User: The target is TonB from Pedobacter, an energy transducer, possibly just one domain of it. Where does this 80-residue minibinder sit?

Target sequence: MKKIALILLVSILGYHLGQAQTTTKGDELYSFVALKNPPQFPGGLPKFYKFLSDNLKYPAAARAKNIKGNVFASFVIEKDGSLGDIKILRGLGSGTEEEAERVLKSSPKWKPGSLNGKPVRTQYNIPIKFFPN

Starting binder: SEEEEILKAIETGDKEELKAIAKKLMEIMKENGITSPPIFFQLMFIREMLKNSDDEDELEYARELLKEVVKEVFKRIAEQ

In silico complex, binder last:
């Protein structure tokens, strides 16, 4: 519990501050809110929510328990626009975490964020809504 | 400054206070003509994550995200 919090806080501080942490070469991670040229899903964020809604497969175990709510995830939009480093910050159980990861992995490529004309890795946070029917 | 007052409130706020600050930031953005889908979605993410949260790690994650957003909003206000 405390170890997970420390890892999350260090990661946030590292990408927010951008200076003190050791990163792999060329792998510096930026917050999407601070970029003047943030990553863009084709057609914008409303189309990304529609993509998630259209492709989400509500797990049978979750349906049996009438589970409703949001799975909270973070992910990285890589320099090539692919999604990686998917982390489930809070799930609902009953297969919802696995389904959230699956649907995010199925995303078409985004236009990556850029800084000074060059693509950068960008962290995104998203609620994925699990609602029966 | 308004920014400093908000940042101080974030440092000590409980989840209800942080949710209220996120809503206030959306109002501040509208009042100042700032339109940024990434910032609006991040504020909505914070509010939704905190709605039913009872986890201190989630509160601290939200606190750091919200501070980042506050700084960016006021930076953009200053740049107008």

Advisor: Its third and fourth helices cover a site that includes the target's strand residues F72, L89, R90 and Y124 to P127, and helical residues F32 to A34, L45 and Y49. All structures and binding effects here are model predictions, and experiments might show otherwise.

User: The binder's E72, in helix 4, rests against the target's A34. If the E72K variant were made, would it lose grip?

Advisor: Yes, its predicted grip loosens. Lysine only grazes the target's V33 and A34, and the binder's R76 loses its hydrogen bond to the V33 backbone. This nonpolar patch probably offers a positive charge little.

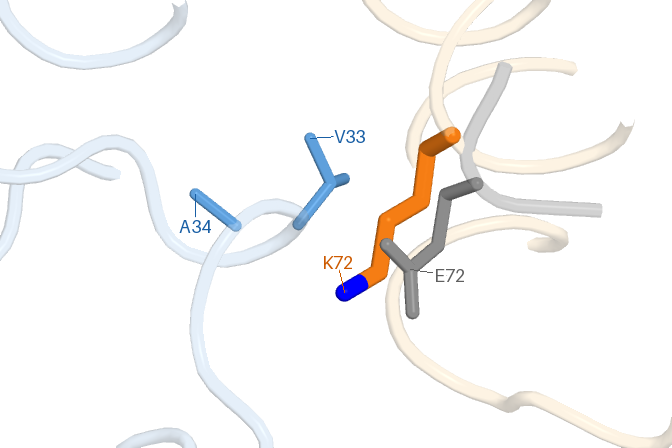
E72K beside the target's V33 and A34, with the old side chain gray, the new one orange and target residues blue. Throughout, dashed lines are the polar contacts of just the one model drawn; the discussion ignores those that don't recur across predictions.

User: The binder's K71, in helix 4, brushes the target's H16. Does K71R weaken binding?

Advisor: No, predicted binding looks about the same. Arginine finds no lasting contact, and although the binder shifts, the position seems to contribute little.

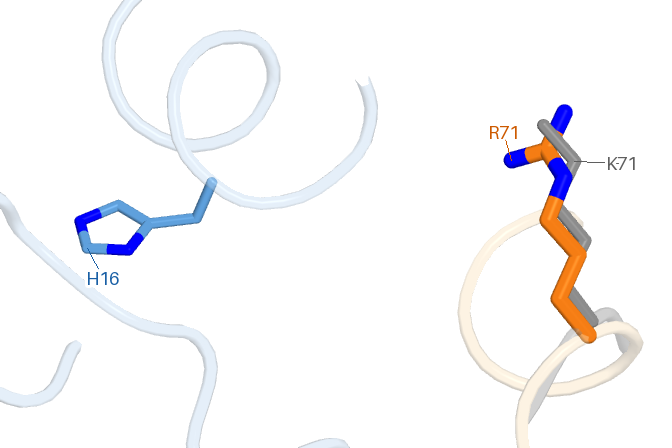
K71R with the target's H16.

User: Further along, the binder's E79 forms a salt bridge with the target's K36. Would you expect E79D to loosen the hold?

Advisor: No, the modelled hold is essentially unchanged. The shorter aspartate loses the bridge, which suggests that this pairing is dispensable.

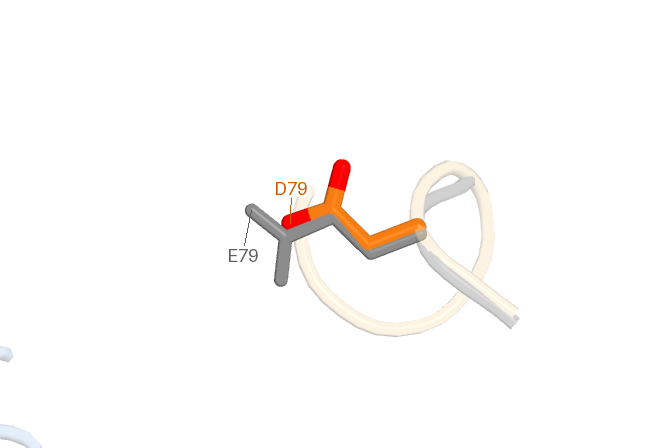
E79D, with the old binder overlaid on the new pose and no target residue close enough to draw.

User: The binder's F45, in helix 3, nestles among the target's F72, L89, N125, I126 and P127. In which direction does F45L push binding?

Advisor: Sharply downward, in the prediction. The binder repositions, leucine meets the target's Y49 instead, and hydrogen bonds to the target's N125 and N70 disappear. Leucine probably cannot fill the space that seats the flat ring.

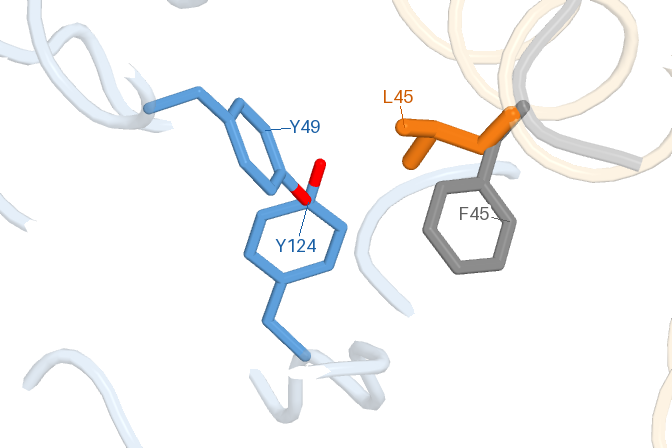
F45L with the target's Y49 and Y124, the old binder overlaid on the new pose.

User: The binder's F41, also in helix 3, leans on the target's L45 and Y49. Would the F41H variant lose grip?

Advisor: No, its computed grip tightens. Histidine keeps both contacts, adds the target's F32 and Y124, and hydrogen-bonds to the backbone of N125. A ring that can both pack and bond seems to suit this strand edge. F41H enters the parent sequence, the best so far, on which new designs build.

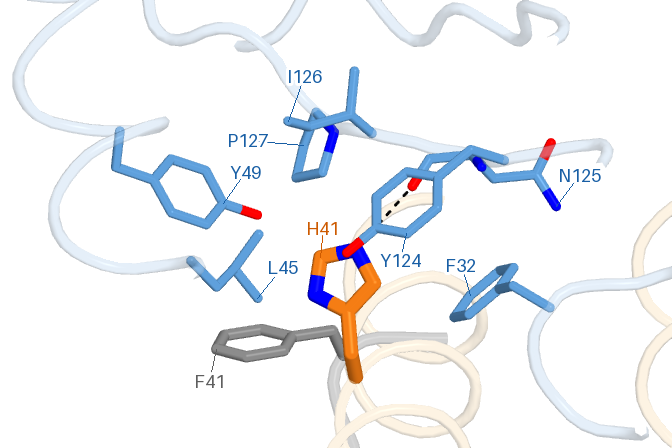
F41H amid the target's F32, L45, Y49 and Y124 to P127.

User: Back at the binder's E72, against the target's A34, does E72D weaken binding?

Advisor: Yes, it is predicted to. Aspartate only skims the target's V33 and A34, probably because it keeps the charge while offering less carbon surface for packing.

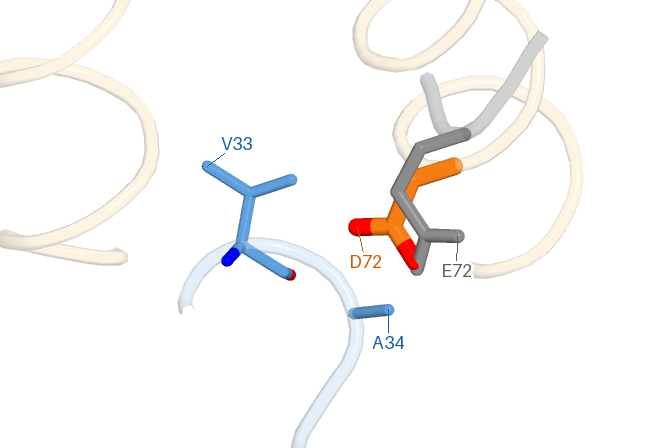
E72D beside the target's V33 and A34.

User: Would you expect E72V, at that same contact with A34, to loosen the hold?

Advisor: No, it tightens the predicted hold. Valine sits against the target's A34, and the binder's M44 gains contact with the target's P127. Taken with lysine and aspartate, this suggests that the patch prefers a compact hydrophobic group to a charge. E72V joins the parent sequence.

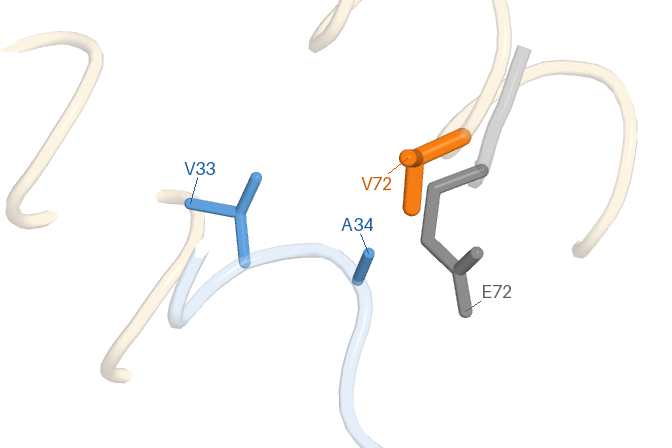
E72V beside the target's V33 and A34.

User: The binder's H41 touches the target's F32, L45, Y49 and Y124 and bonds to the N125 backbone. Which way does reverting it, H41F, push binding?

Advisor: Downward, by prediction. Phenylalanine retains only L45, and the binder's Q42 loses contact with the target's F32. This supports the idea that histidine's hydrogen bond helps seat helix 3, so H41 stays.

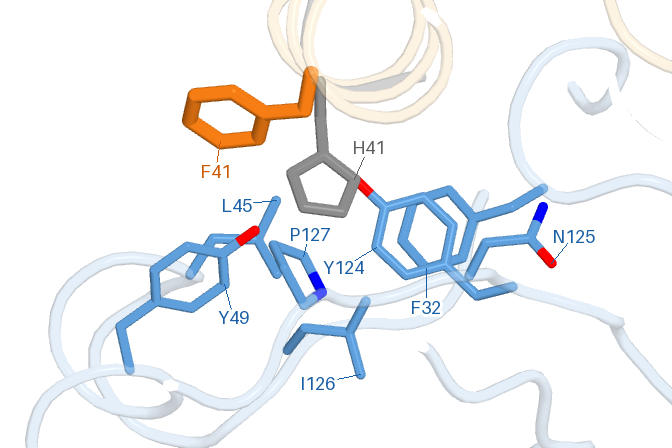
H41F amid the target's F32, L45, Y49 and Y124 to P127.

User: The binder's Y61, in helix 4, lies on the target's L89 and hydrogen-bonds to Q123 and N125. If Y61Q were made, would it lose grip?

Advisor: Yes, the modelled grip loosens. Glutamine gives up all those partners and touches the target's L9 instead. It can form hydrogen bonds, but likely lacks the ring's reach and broad face.

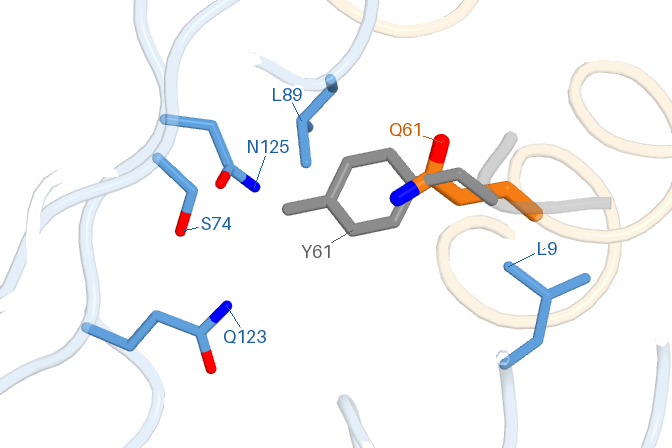
Y61Q with the target's L9, S74, L89, Q123 and N125.

User: Returning to the binder's F45, among the target's F72, L89 and N125 to P127, does F45W weaken binding?

Advisor: Yes, predicted binding falls steeply. Tryptophan touches the same residues, but the binder's H41 loses the target's F32, Y49 and Y124. The larger ring may lever its neighbor out of place. With leucine also faring badly, the space appears sized for phenylalanine.

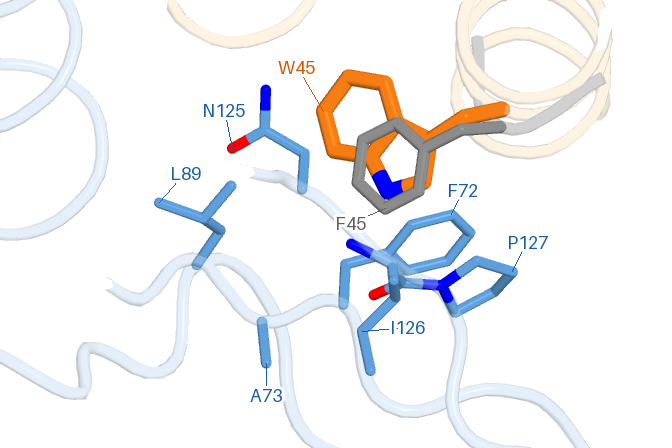
F45W among the target's F72, A73, L89 and N125 to P127.

User: The binder's M49, in helix 3, contacts the target's F72 and has a backbone hydrogen bond with R90. Would you expect M49K to loosen the hold?

Advisor: Yes, it loosens in the model. The binder shifts, lysine touches only the target's L89, and the binder's H41 loses the target's F32 and L45. A positive charge probably sits poorly between hydrophobic residues and an arginine.

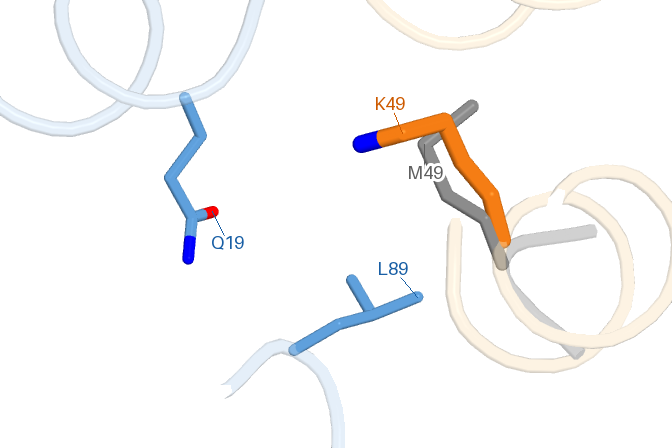
M49K with the target's Q19 and L89, the old binder overlaid on the new pose.

User: Take that same M49, plus the binder's E68 in helix 4, which bonds to the target's S31 and touches V33. In which direction does M49F/E68Q push binding?

Advisor: Upward, the predictions say. F49 spreads across the target's F72, L89 and R90 and keeps the backbone bond, while Q68 only brushes S31. The binder's E48 gains a hydrogen bond to the target's N70. Broader aromatic packing is a plausible reason, but neither substitution is tried alone, so the credit cannot be assigned. Both enter the parent sequence.

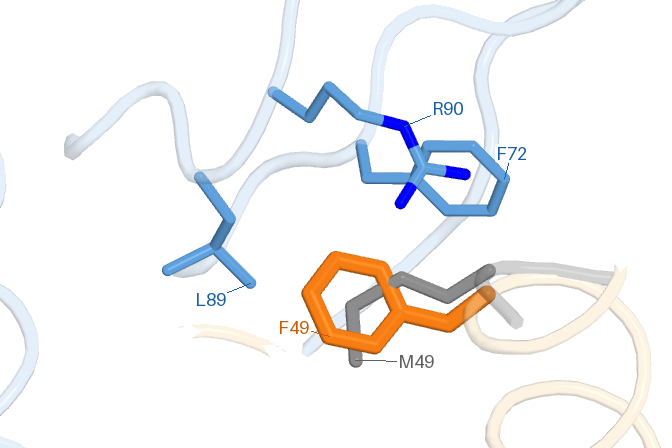
M49F against the target's F72, L89 and R90.

User: The binder's loop residue S53 grazes the target's R90, while its E58, in helix 4, lies against R90 and forms a salt bridge. Would S53V/E58P lose grip?

Advisor: Yes, its expected grip loosens. Valine still only grazes R90, and proline has no stable contact. The binder moves, and its N52 and D54 engage R90 as its F49 lets go. Losing the E58 bridge or straining the helix with proline could be responsible, though valine may contribute.

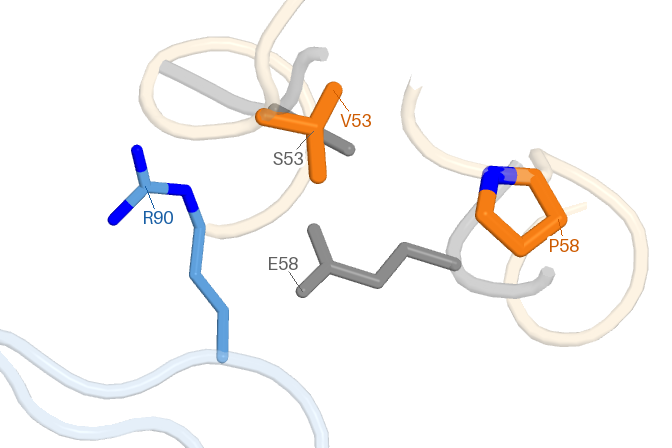
S53V/E58P near the target's R90, the old binder overlaid on the new pose.

User: The binder's E48, in helix 3, bonds to the target's N70 and touches F72. Does E48A weaken binding?

Advisor: No, computed binding looks largely unaffected. Alanine keeps the F72 contact, so the N70 bond appears to add little. The parent sequence retains E48.

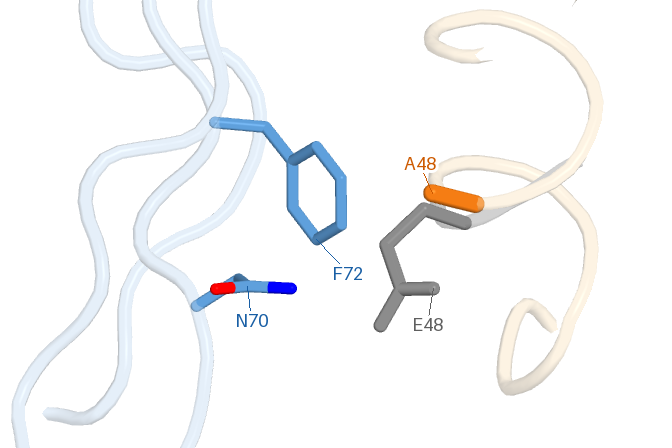
E48A with the target's N70 and F72.

User: With the binder's E48 on the target's N70 and F72, and its E58 paired with R90, would you expect E48V/E58W to loosen the hold?

Advisor: Yes, the predicted hold loosens greatly. Valine touches F72 and tryptophan lies on R90, but the hydrogen bond and salt bridge are gone. The binder's H41 also loses the target's Y124, and its F49 loses L89. Since E48A is tolerated, suspicion falls on the bulky, uncharged W58, although valine, which favors helices less than alanine does, may share the blame.

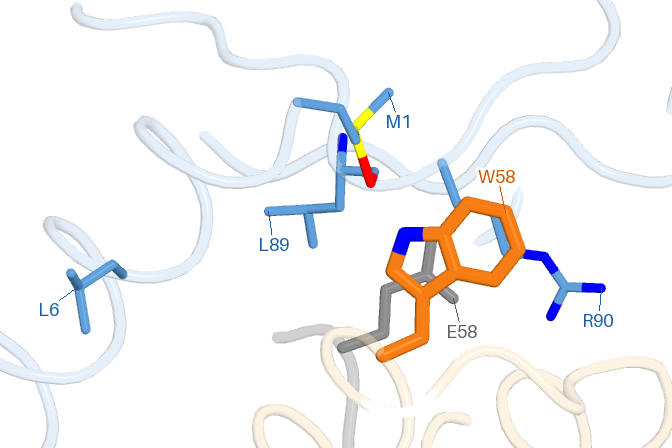
E58W with the target's M1, L6, L89 and R90.

User: The binder's I10, in helix 1, makes no sustained contact with the target. Which way does I10V push binding?

Advisor: Nowhere; predicted binding stays about level. Valine makes no lasting contact either, as fits a conservative substitution away from the interface.

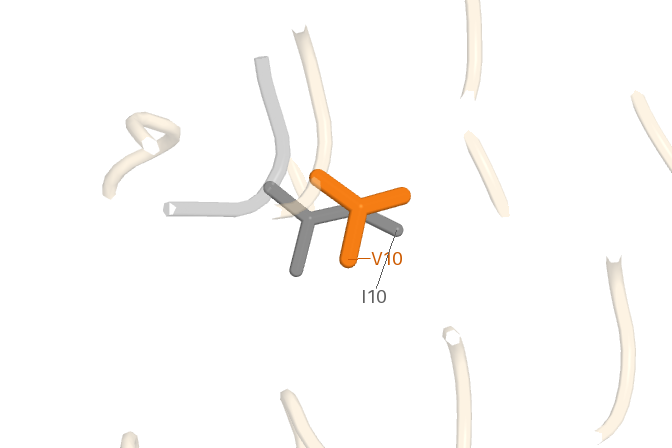
I10V, with no target residue near enough to draw.

User: Which design is best overall?

Advisor: The one carrying F41H/M49F/E68Q/E72V. It is predicted to bind far better than the start, with a confidently modelled interface.

Its sequence: SEEEEILKAIETGDKEELKAIAKKLMEIMKENGITSPPIFHQLMFIREFLKNSDDEDELEYARELLKQVVKVVFKRIAEQ

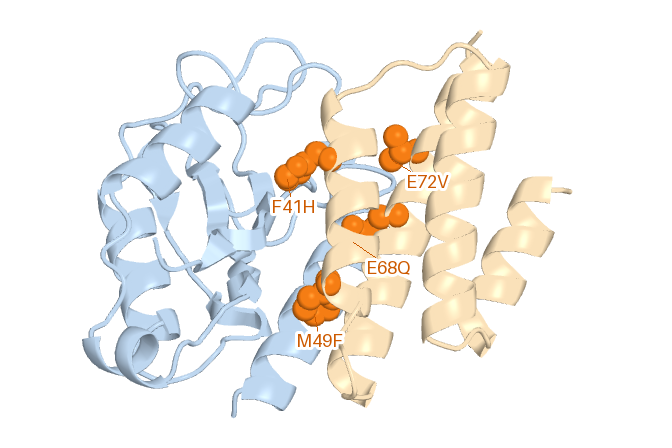
The whole final complex, with the target pale blue, the binder pale orange and side chains that differ from the start as orange spheres.

User: What does this target want from a binder?

Advisor: The predictions favor an interface centered on helix 3. Phenylalanine at binder position 45 fits against the target's F72 and N125 to P127. Histidine at 41 combines ring packing with a bond to the N125 backbone. Phenylalanine at 49 covers the target's F72, L89 and R90, though its benefit is seen only alongside E68Q. The binder's P38 and Q42 also contact the target's F32, but are never varied.

On helix 4, the predictions favor tyrosine at 61 over the target's L89, a small hydrophobic residue at 72 beside V33 and A34, and probably glutamate at 58 facing R90. Binder positions 10, 48, 71 and 79 tolerate the single substitutions tried, so not every polar contact seems to matter.

They disfavor a smaller or larger side chain at 45, phenylalanine at 41, lysine at 49, glutamine at 61 and a charge at 72, along with both paired substitutions that remove the binder's E58.